Engineer: The target is Hypoxia-inducible factor 1-alpha-like, from Salmoninae.

Target sequence: MTPERERRRIMSCEAARARRRAESQVLIDMSQLLPLPSSLRPQLDKPSIIRLTISYLRIHTLLSGFADRQTWERRDEEGERDTWE

Starting binder: MSARERLLRRHEALVRSVASPEVAERYLKRADEFVEAFEKARRSKNPYKVAGSYVRSFKERYGGEEAGIAFLLALAYLTDDYEPVLKLLKKLSQ

Analyst: Every structure and binding outcome here is predicted rather than measured.

Engineer: What do Ile69Leu and Leu78Val in binder helix 4 do, together with Pro84Glu in helix 5?

Analyst: They bring a large predicted loss. Originally, Ile69 touches target Leu40, Leu78 meets target Ile59, and Pro84 nestles against target Ser48, Arg51 and Leu52. Glutamate may suit that snug site poorly, but the variant cannot be placed reliably, so the cause is uncertain.

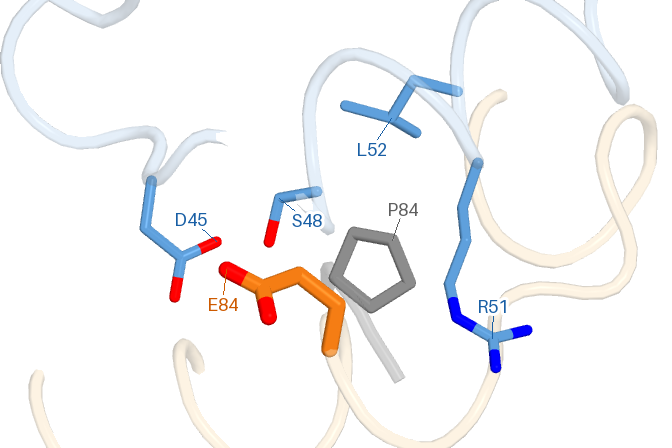
Pro84Glu overlaid on the earlier pose, with the old side chain gray, the new one orange, and target Asp45, Ser48, Arg51 and Leu52 blue. Throughout, dashed lines are the polar contacts of just the one model drawn; the text counts only contacts that most of the models share.

Engineer: What about Glu65Val, Ile69Met and Thr79Gln, all in helix 4?

Analyst: That is computed to be unfavorable. Glu65 and Ile69 originally rest on target Leu40, while Thr79 hydrogen-bonds to target Ser55. The longer glutamine might lose that bond, though there is no dependable pose to check.

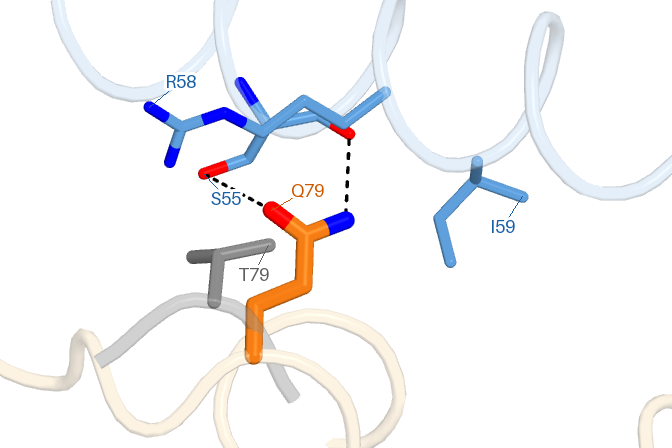
Thr79Gln with target Ser55, Arg58 and Ile59.

Engineer: And Glu65Leu, Leu75Met and Leu78Thr, along the same helix?

Analyst: They are predicted to be tolerated, without gain, so the starting binder remains the working design. Despite a shifted pose, each keeps its target partners: Leu40 for position 65, Ser55, Tyr56 and Ile59 for 75, and Ile59 for 78.

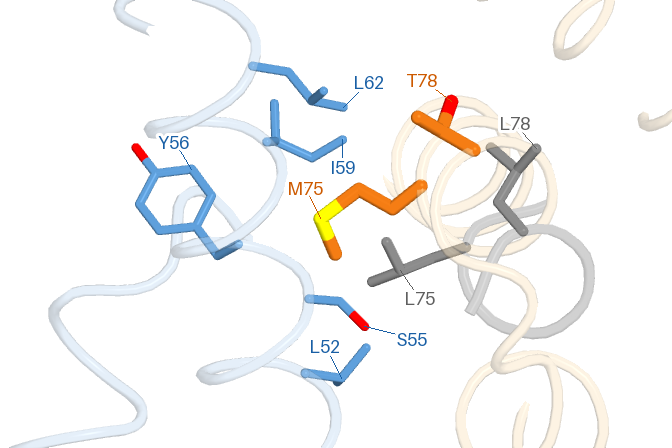
Leu75Met and Leu78Thr with target Leu52, Ser55, Tyr56, Ile59 and Leu62.

Engineer: How does Tyr48His in helix 3 fare?

Analyst: It is a predicted gain and becomes the working design. Like tyrosine, histidine hydrogen-bonds to target His60 and lies against Leu63, but it also bonds to target Ser64. Its smaller ring, able to donate and accept hydrogen bonds, may fit this polar spot better. The binder shifts, and its Ile69 leaves target Leu40.

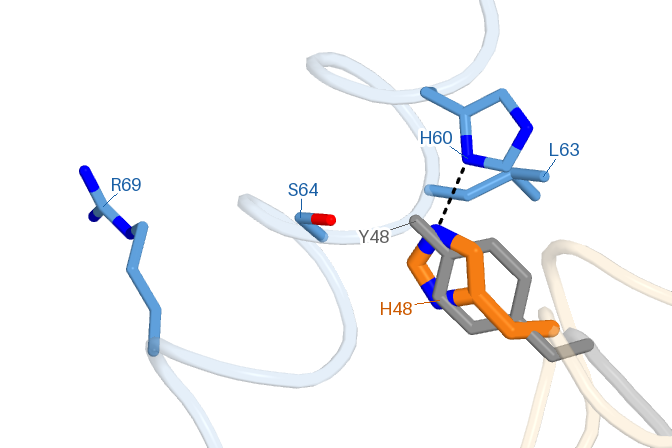
Tyr48His with target His60, Leu63, Ser64 and Arg69.

Engineer: What comes of Gly68Ala, Ala70Gly and Leu75Met in helix 4?

Analyst: The predicted effect is positive, and all three carry forward. Ala68 settles against target Leu36 and Pro37, which glycine only grazes. Position 70 has no lasting target contact either way, and Met75 keeps leucine's partners. The added methyl at 68 plausibly fills a small hydrophobic gap, but no variant isolates it.

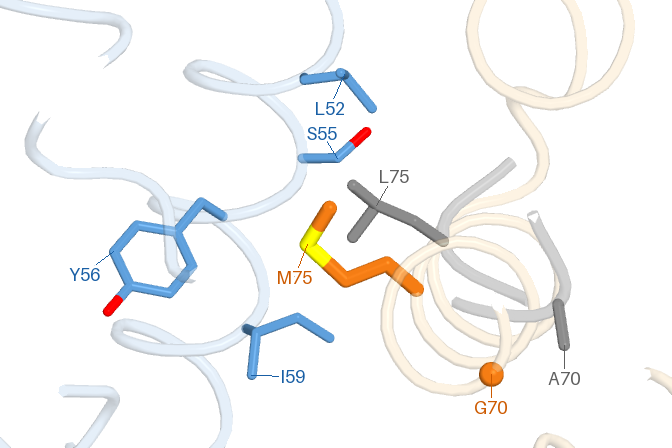
Leu75Met and Ala70Gly with target Leu52, Ser55, Tyr56 and Ile59.

Engineer: What about Ala41Leu in helix 2, Glu65Pro in helix 4 and Lys87Ile in helix 5?

Analyst: Together they are predicted to be severely damaging. Leu41 gains packing against target Leu63 and Pro65 stays on target Leu40, but isoleucine cannot keep lysine's salt bridge to target Asp45. In the shifted pose, binder His48 also loses a hydrogen bond to target His60 and its contact with Leu63. These losses probably outweigh the new packing.

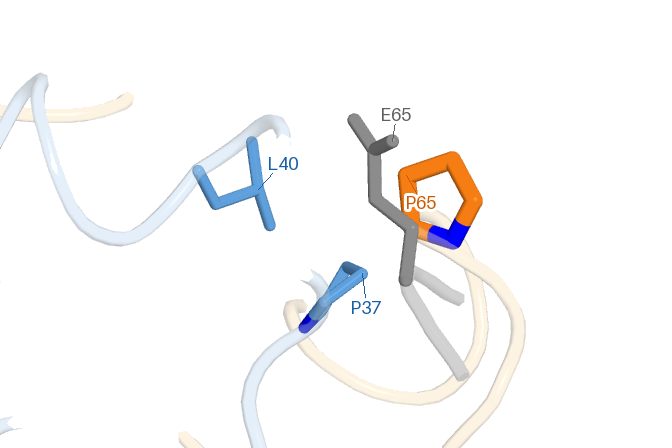
Glu65Pro with target Pro37 and Leu40, the old binder overlaid on the new pose.

Engineer: And Ala68Val with Phe71Leu in helix 4?

Analyst: The pair gives a predicted loss. Val68 reaches further, to target Leu40, while Leu71 keeps target Pro35 but gives up Tyr56. Losing the contact between aromatic rings may be the cost, though valine's bulk could also contribute.

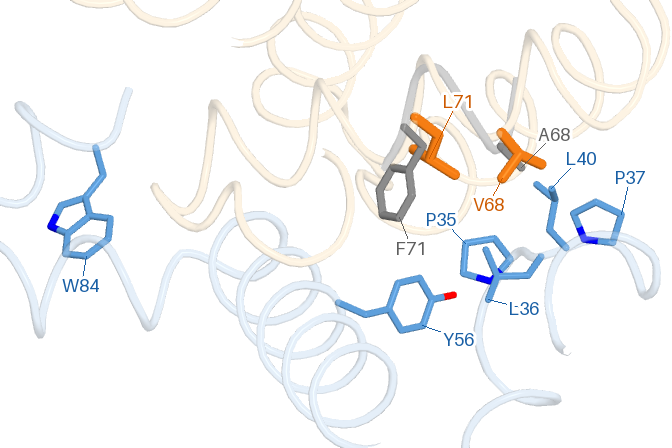
Ala68Val and Phe71Leu with target Pro35, Leu36, Pro37, Leu40 and Tyr56.

Engineer: Suppose the binder takes Phe38Met in helix 2, Thr79Glu in helix 4 and Leu92Tyr in helix 5?

Analyst: That is computed to be strongly unfavorable, with no trustworthy pose. In the working design, Phe38 covers target Ile59, Leu62 and Leu63, Thr79 bonds to target Ser55, and Leu92 touches target Leu40. Both variants that lengthen Thr79 fare poorly, hinting that this site prefers a short side chain, but both carry other mutations.

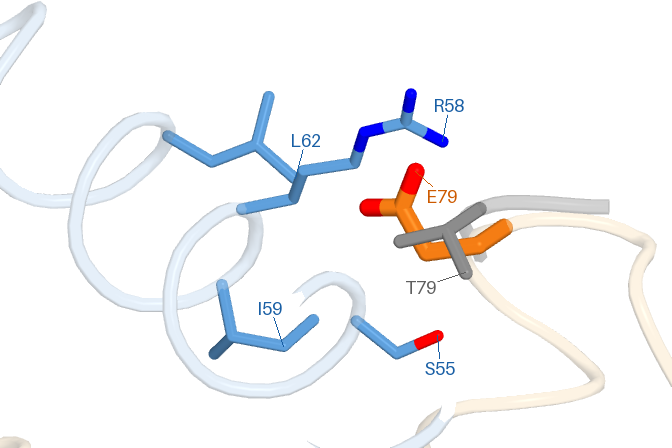
Thr79Glu with target Ser55, Arg58, Ile59 and Leu62.

Engineer: What if Phe38Met comes with Lys49Arg and Ala51Val in helix 3?

Analyst: The predicted effect is neutral, and none is kept. Met38 largely withdraws from phenylalanine's hydrophobic patch, while Val51 closes in on target Leu63, so the two may offset each other. Neither residue at binder position 49 holds a steady contact.

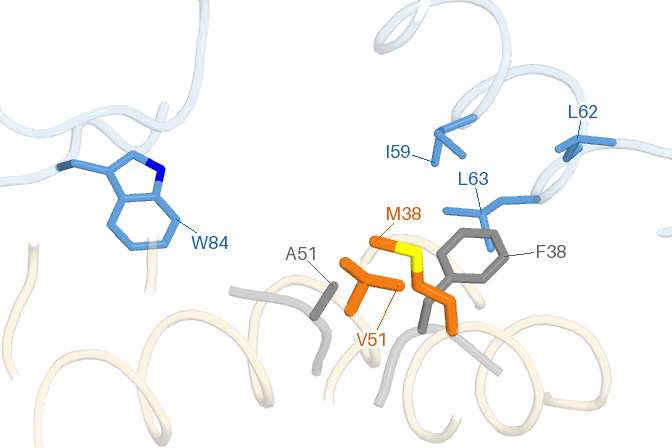
Phe38Met and Ala51Val with target Ile59, Leu62, Leu63 and Trp84.

Engineer: What does Glu65Trp in helix 4 do alone?

Analyst: It is predicted to be tolerated, leaving the working design unchanged. Tryptophan keeps target Leu40, hydrogen-bonds to Ser39 and reaches Gln43. However, binder Ala68 loses target Leu36 and binder Leu92 loses target Leu40, so the large ring seems to trade some contacts for others.

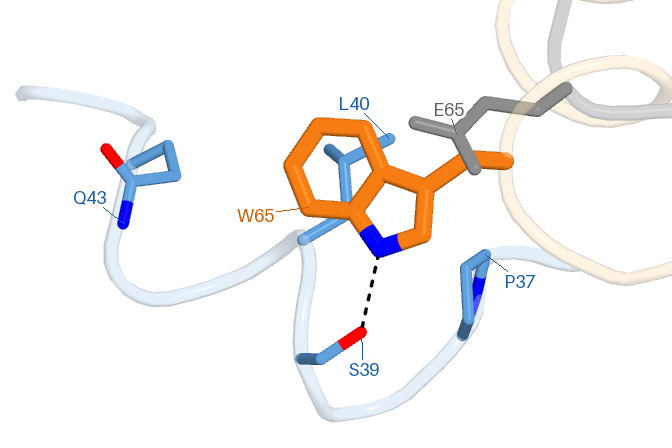
Glu65Trp with target Pro37, Ser39, Leu40 and Gln43.

Engineer: How about Ala51Tyr in helix 3 with Gly64Ala in helix 4?

Analyst: This variant is predicted to be advantageous and becomes the working design. Glancing contacts turn into steady packing, Tyr51 against target Leu63 and Ala64 against target Pro37. Binder Phe71, Met75 and Leu88 also gain hydrophobic contacts, while Ala68 and Thr79 shed some packing. Better coverage of nonpolar surface is a likely reason, though neither mutation can take sole credit.

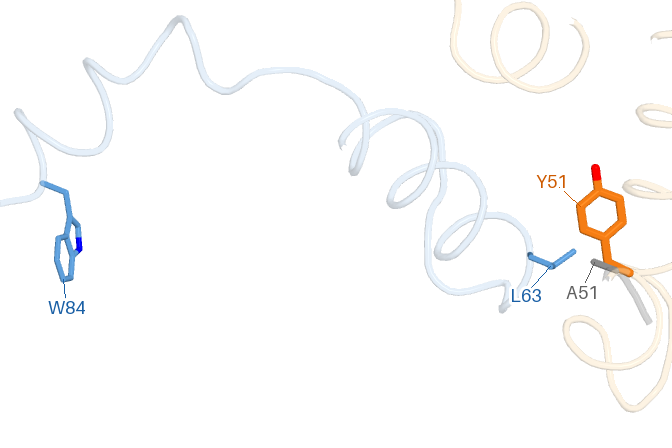
Ala51Tyr with target Leu63 and Trp84.

Engineer: And Ala68Ser in helix 4, Asp81Leu in the following loop and Leu88Ile in helix 5?

Analyst: Their predicted effect is negative. Ser68 stays on target Pro37 and Ile88 adds target Leu44, but Leu81 merely leans on target Arg51, where aspartate forms a salt bridge. That lost charge pairing may matter, as may binder Ala64 leaving target Pro37.

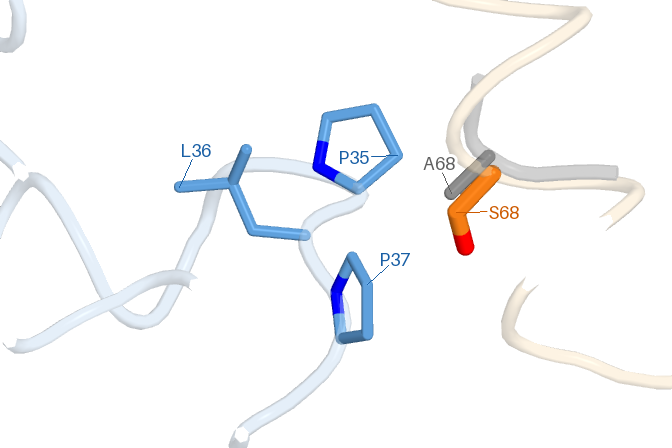
Ala68Ser with target Pro35, Leu36 and Pro37, the old binder overlaid on the new pose.

Engineer: What happens with Leu78Tyr in helix 4?

Analyst: It is computed to make little difference and is not kept. Tyrosine retains target Ile59 and adds Leu62, but binder His48 loses its bond to the backbone of target His60, and binder Glu65 its bond to target Ser39. The changes may cancel.

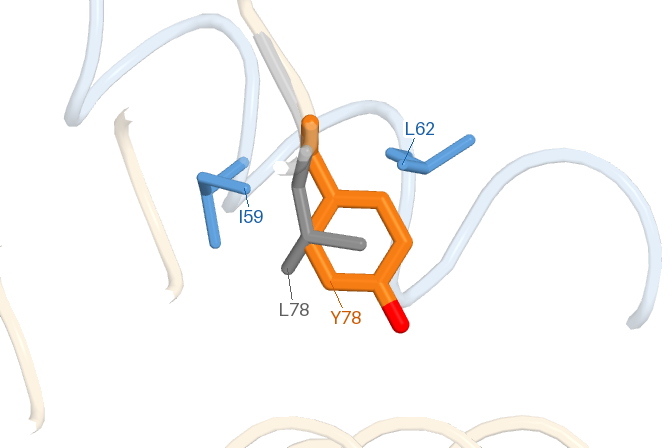
Leu78Tyr with target Ile59 and Leu62, the old binder overlaid on the new pose.

Engineer: What about Glu65Met and Ala68Ile in helix 4, with Pro84His in helix 5?

Analyst: The combination is predicted to be damaging. Met65 gives up target Ser39 and Leu40, Ile68 adds target Leu36, and His84 keeps proline's partners. Binder Ala64, Phe71 and Met75 all lose packing, suggesting that the bulkier residues disturb how helix 4 sits.

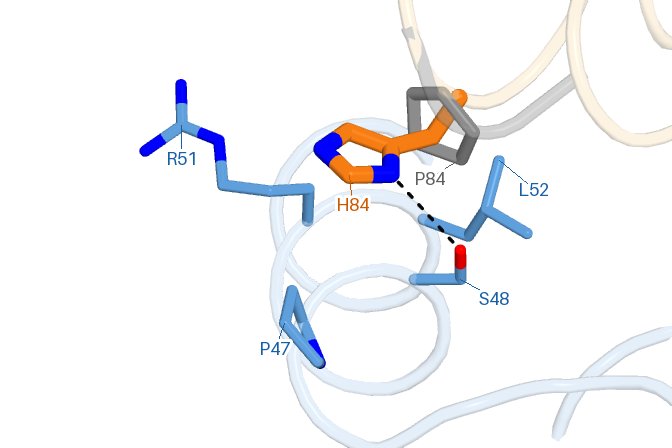
Pro84His with target Pro47, Ser48, Arg51 and Leu52.

Engineer: And Val55Tyr in helix 3, with Glu65Pro and Gly70Ala in helix 4?

Analyst: There is no clear predicted change, so the working design stands. Unlike valine, Tyr55 reaches target Pro35 and bonds to its backbone, perhaps compensating for Pro65 losing the bond to target Ser39. Ala70 makes no steady contact. Proline at 65 can evidently be accommodated, so it may not explain the earlier large loss.

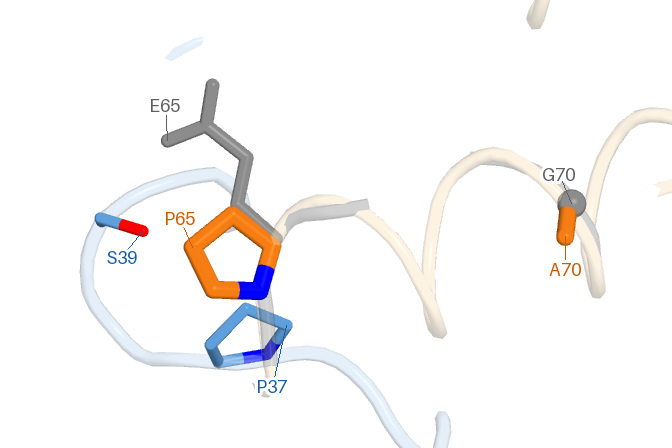
Glu65Pro and Gly70Ala with target Pro37 and Ser39, the old binder overlaid on the new pose.

Engineer: What does Lys49Arg in helix 3 do by itself?

Analyst: It is computed to be neutral and is left out. Lysine has no steady partner, and arginine, with the same charge, only brushes target Glu77.

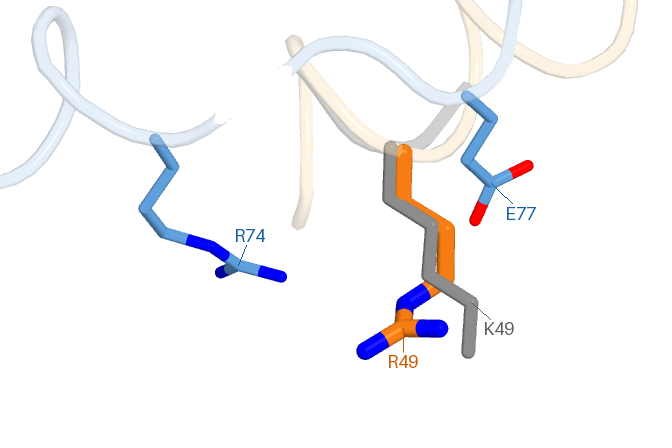
Lys49Arg with target Arg74 and Glu77, the old binder overlaid on the new pose.

Engineer: And Ala64Ser in helix 4?

Analyst: That is a large predicted loss. Alanine's methyl rests on target Pro37, and a hydroxyl may be costly to bury against that nonpolar ring. The variant has no reliable pose, so contacts cannot confirm this.

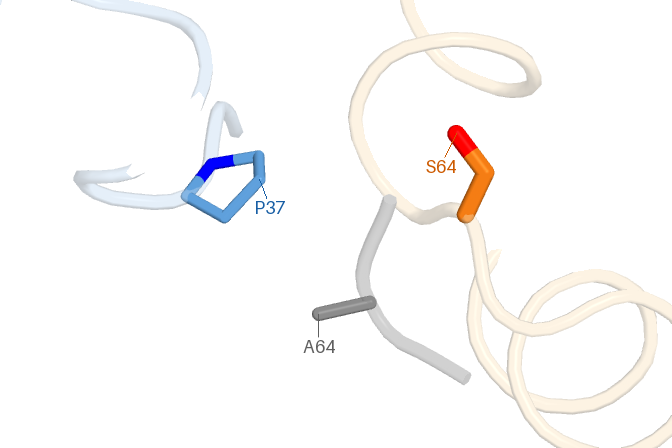
Ala64Ser with target Pro37, the variant overlaid on the earlier pose.

Engineer: Which design is best overall?

Analyst: The one carrying Tyr48His, Ala51Tyr, Gly64Ala, Gly68Ala, Ala70Gly and Leu75Met. It is a large predicted gain over the start, with a confidently modelled interface.

Final binder: MSARERLLRRHEALVRSVASPEVAERYLKRADEFVEAFEKARRSKNPHKVYGSYVRSFKERYGAEEAAIGFLLAMAYLTDDYEPVLKLLKKLSQ

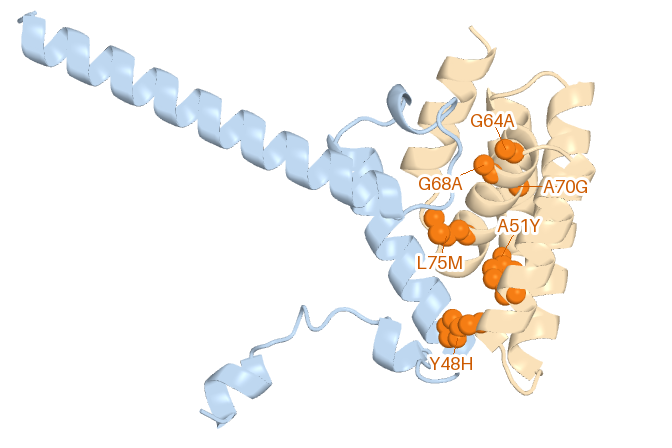
The final complex, with the target pale blue, the binder pale orange and side chains that differ from the start as orange spheres.

Engineer: What does this target want from a binder?

Analyst: The predictions favor hydrophobic coverage of target Leu52, Tyr56, Ile59, Leu62 and Leu63, supplied by binder Phe38, Tyr51, Phe71, Leu72, Met75 and Leu78. Beside target Pro37, they favor small nonpolar residues, with alanine at binder positions 64 and 68.

Polar contacts surround that core. Binder His48, the only gain shown in isolation, bonds to target His60, and binder Thr79 to target Ser55. Binder Asp81 and Glu83 pair with target Arg51, and binder Lys87 with target Asp45.

The predictions most clearly disfavor serine at binder position 64. More tentatively, because the mutations come in groups, they disfavor removing the salt bridges, lengthening Thr79, enlarging Ala68, or replacing Phe71 or Pro84. Binder positions 49, 65 and 78 accept some substitution, but added contacts there bring no predicted gain.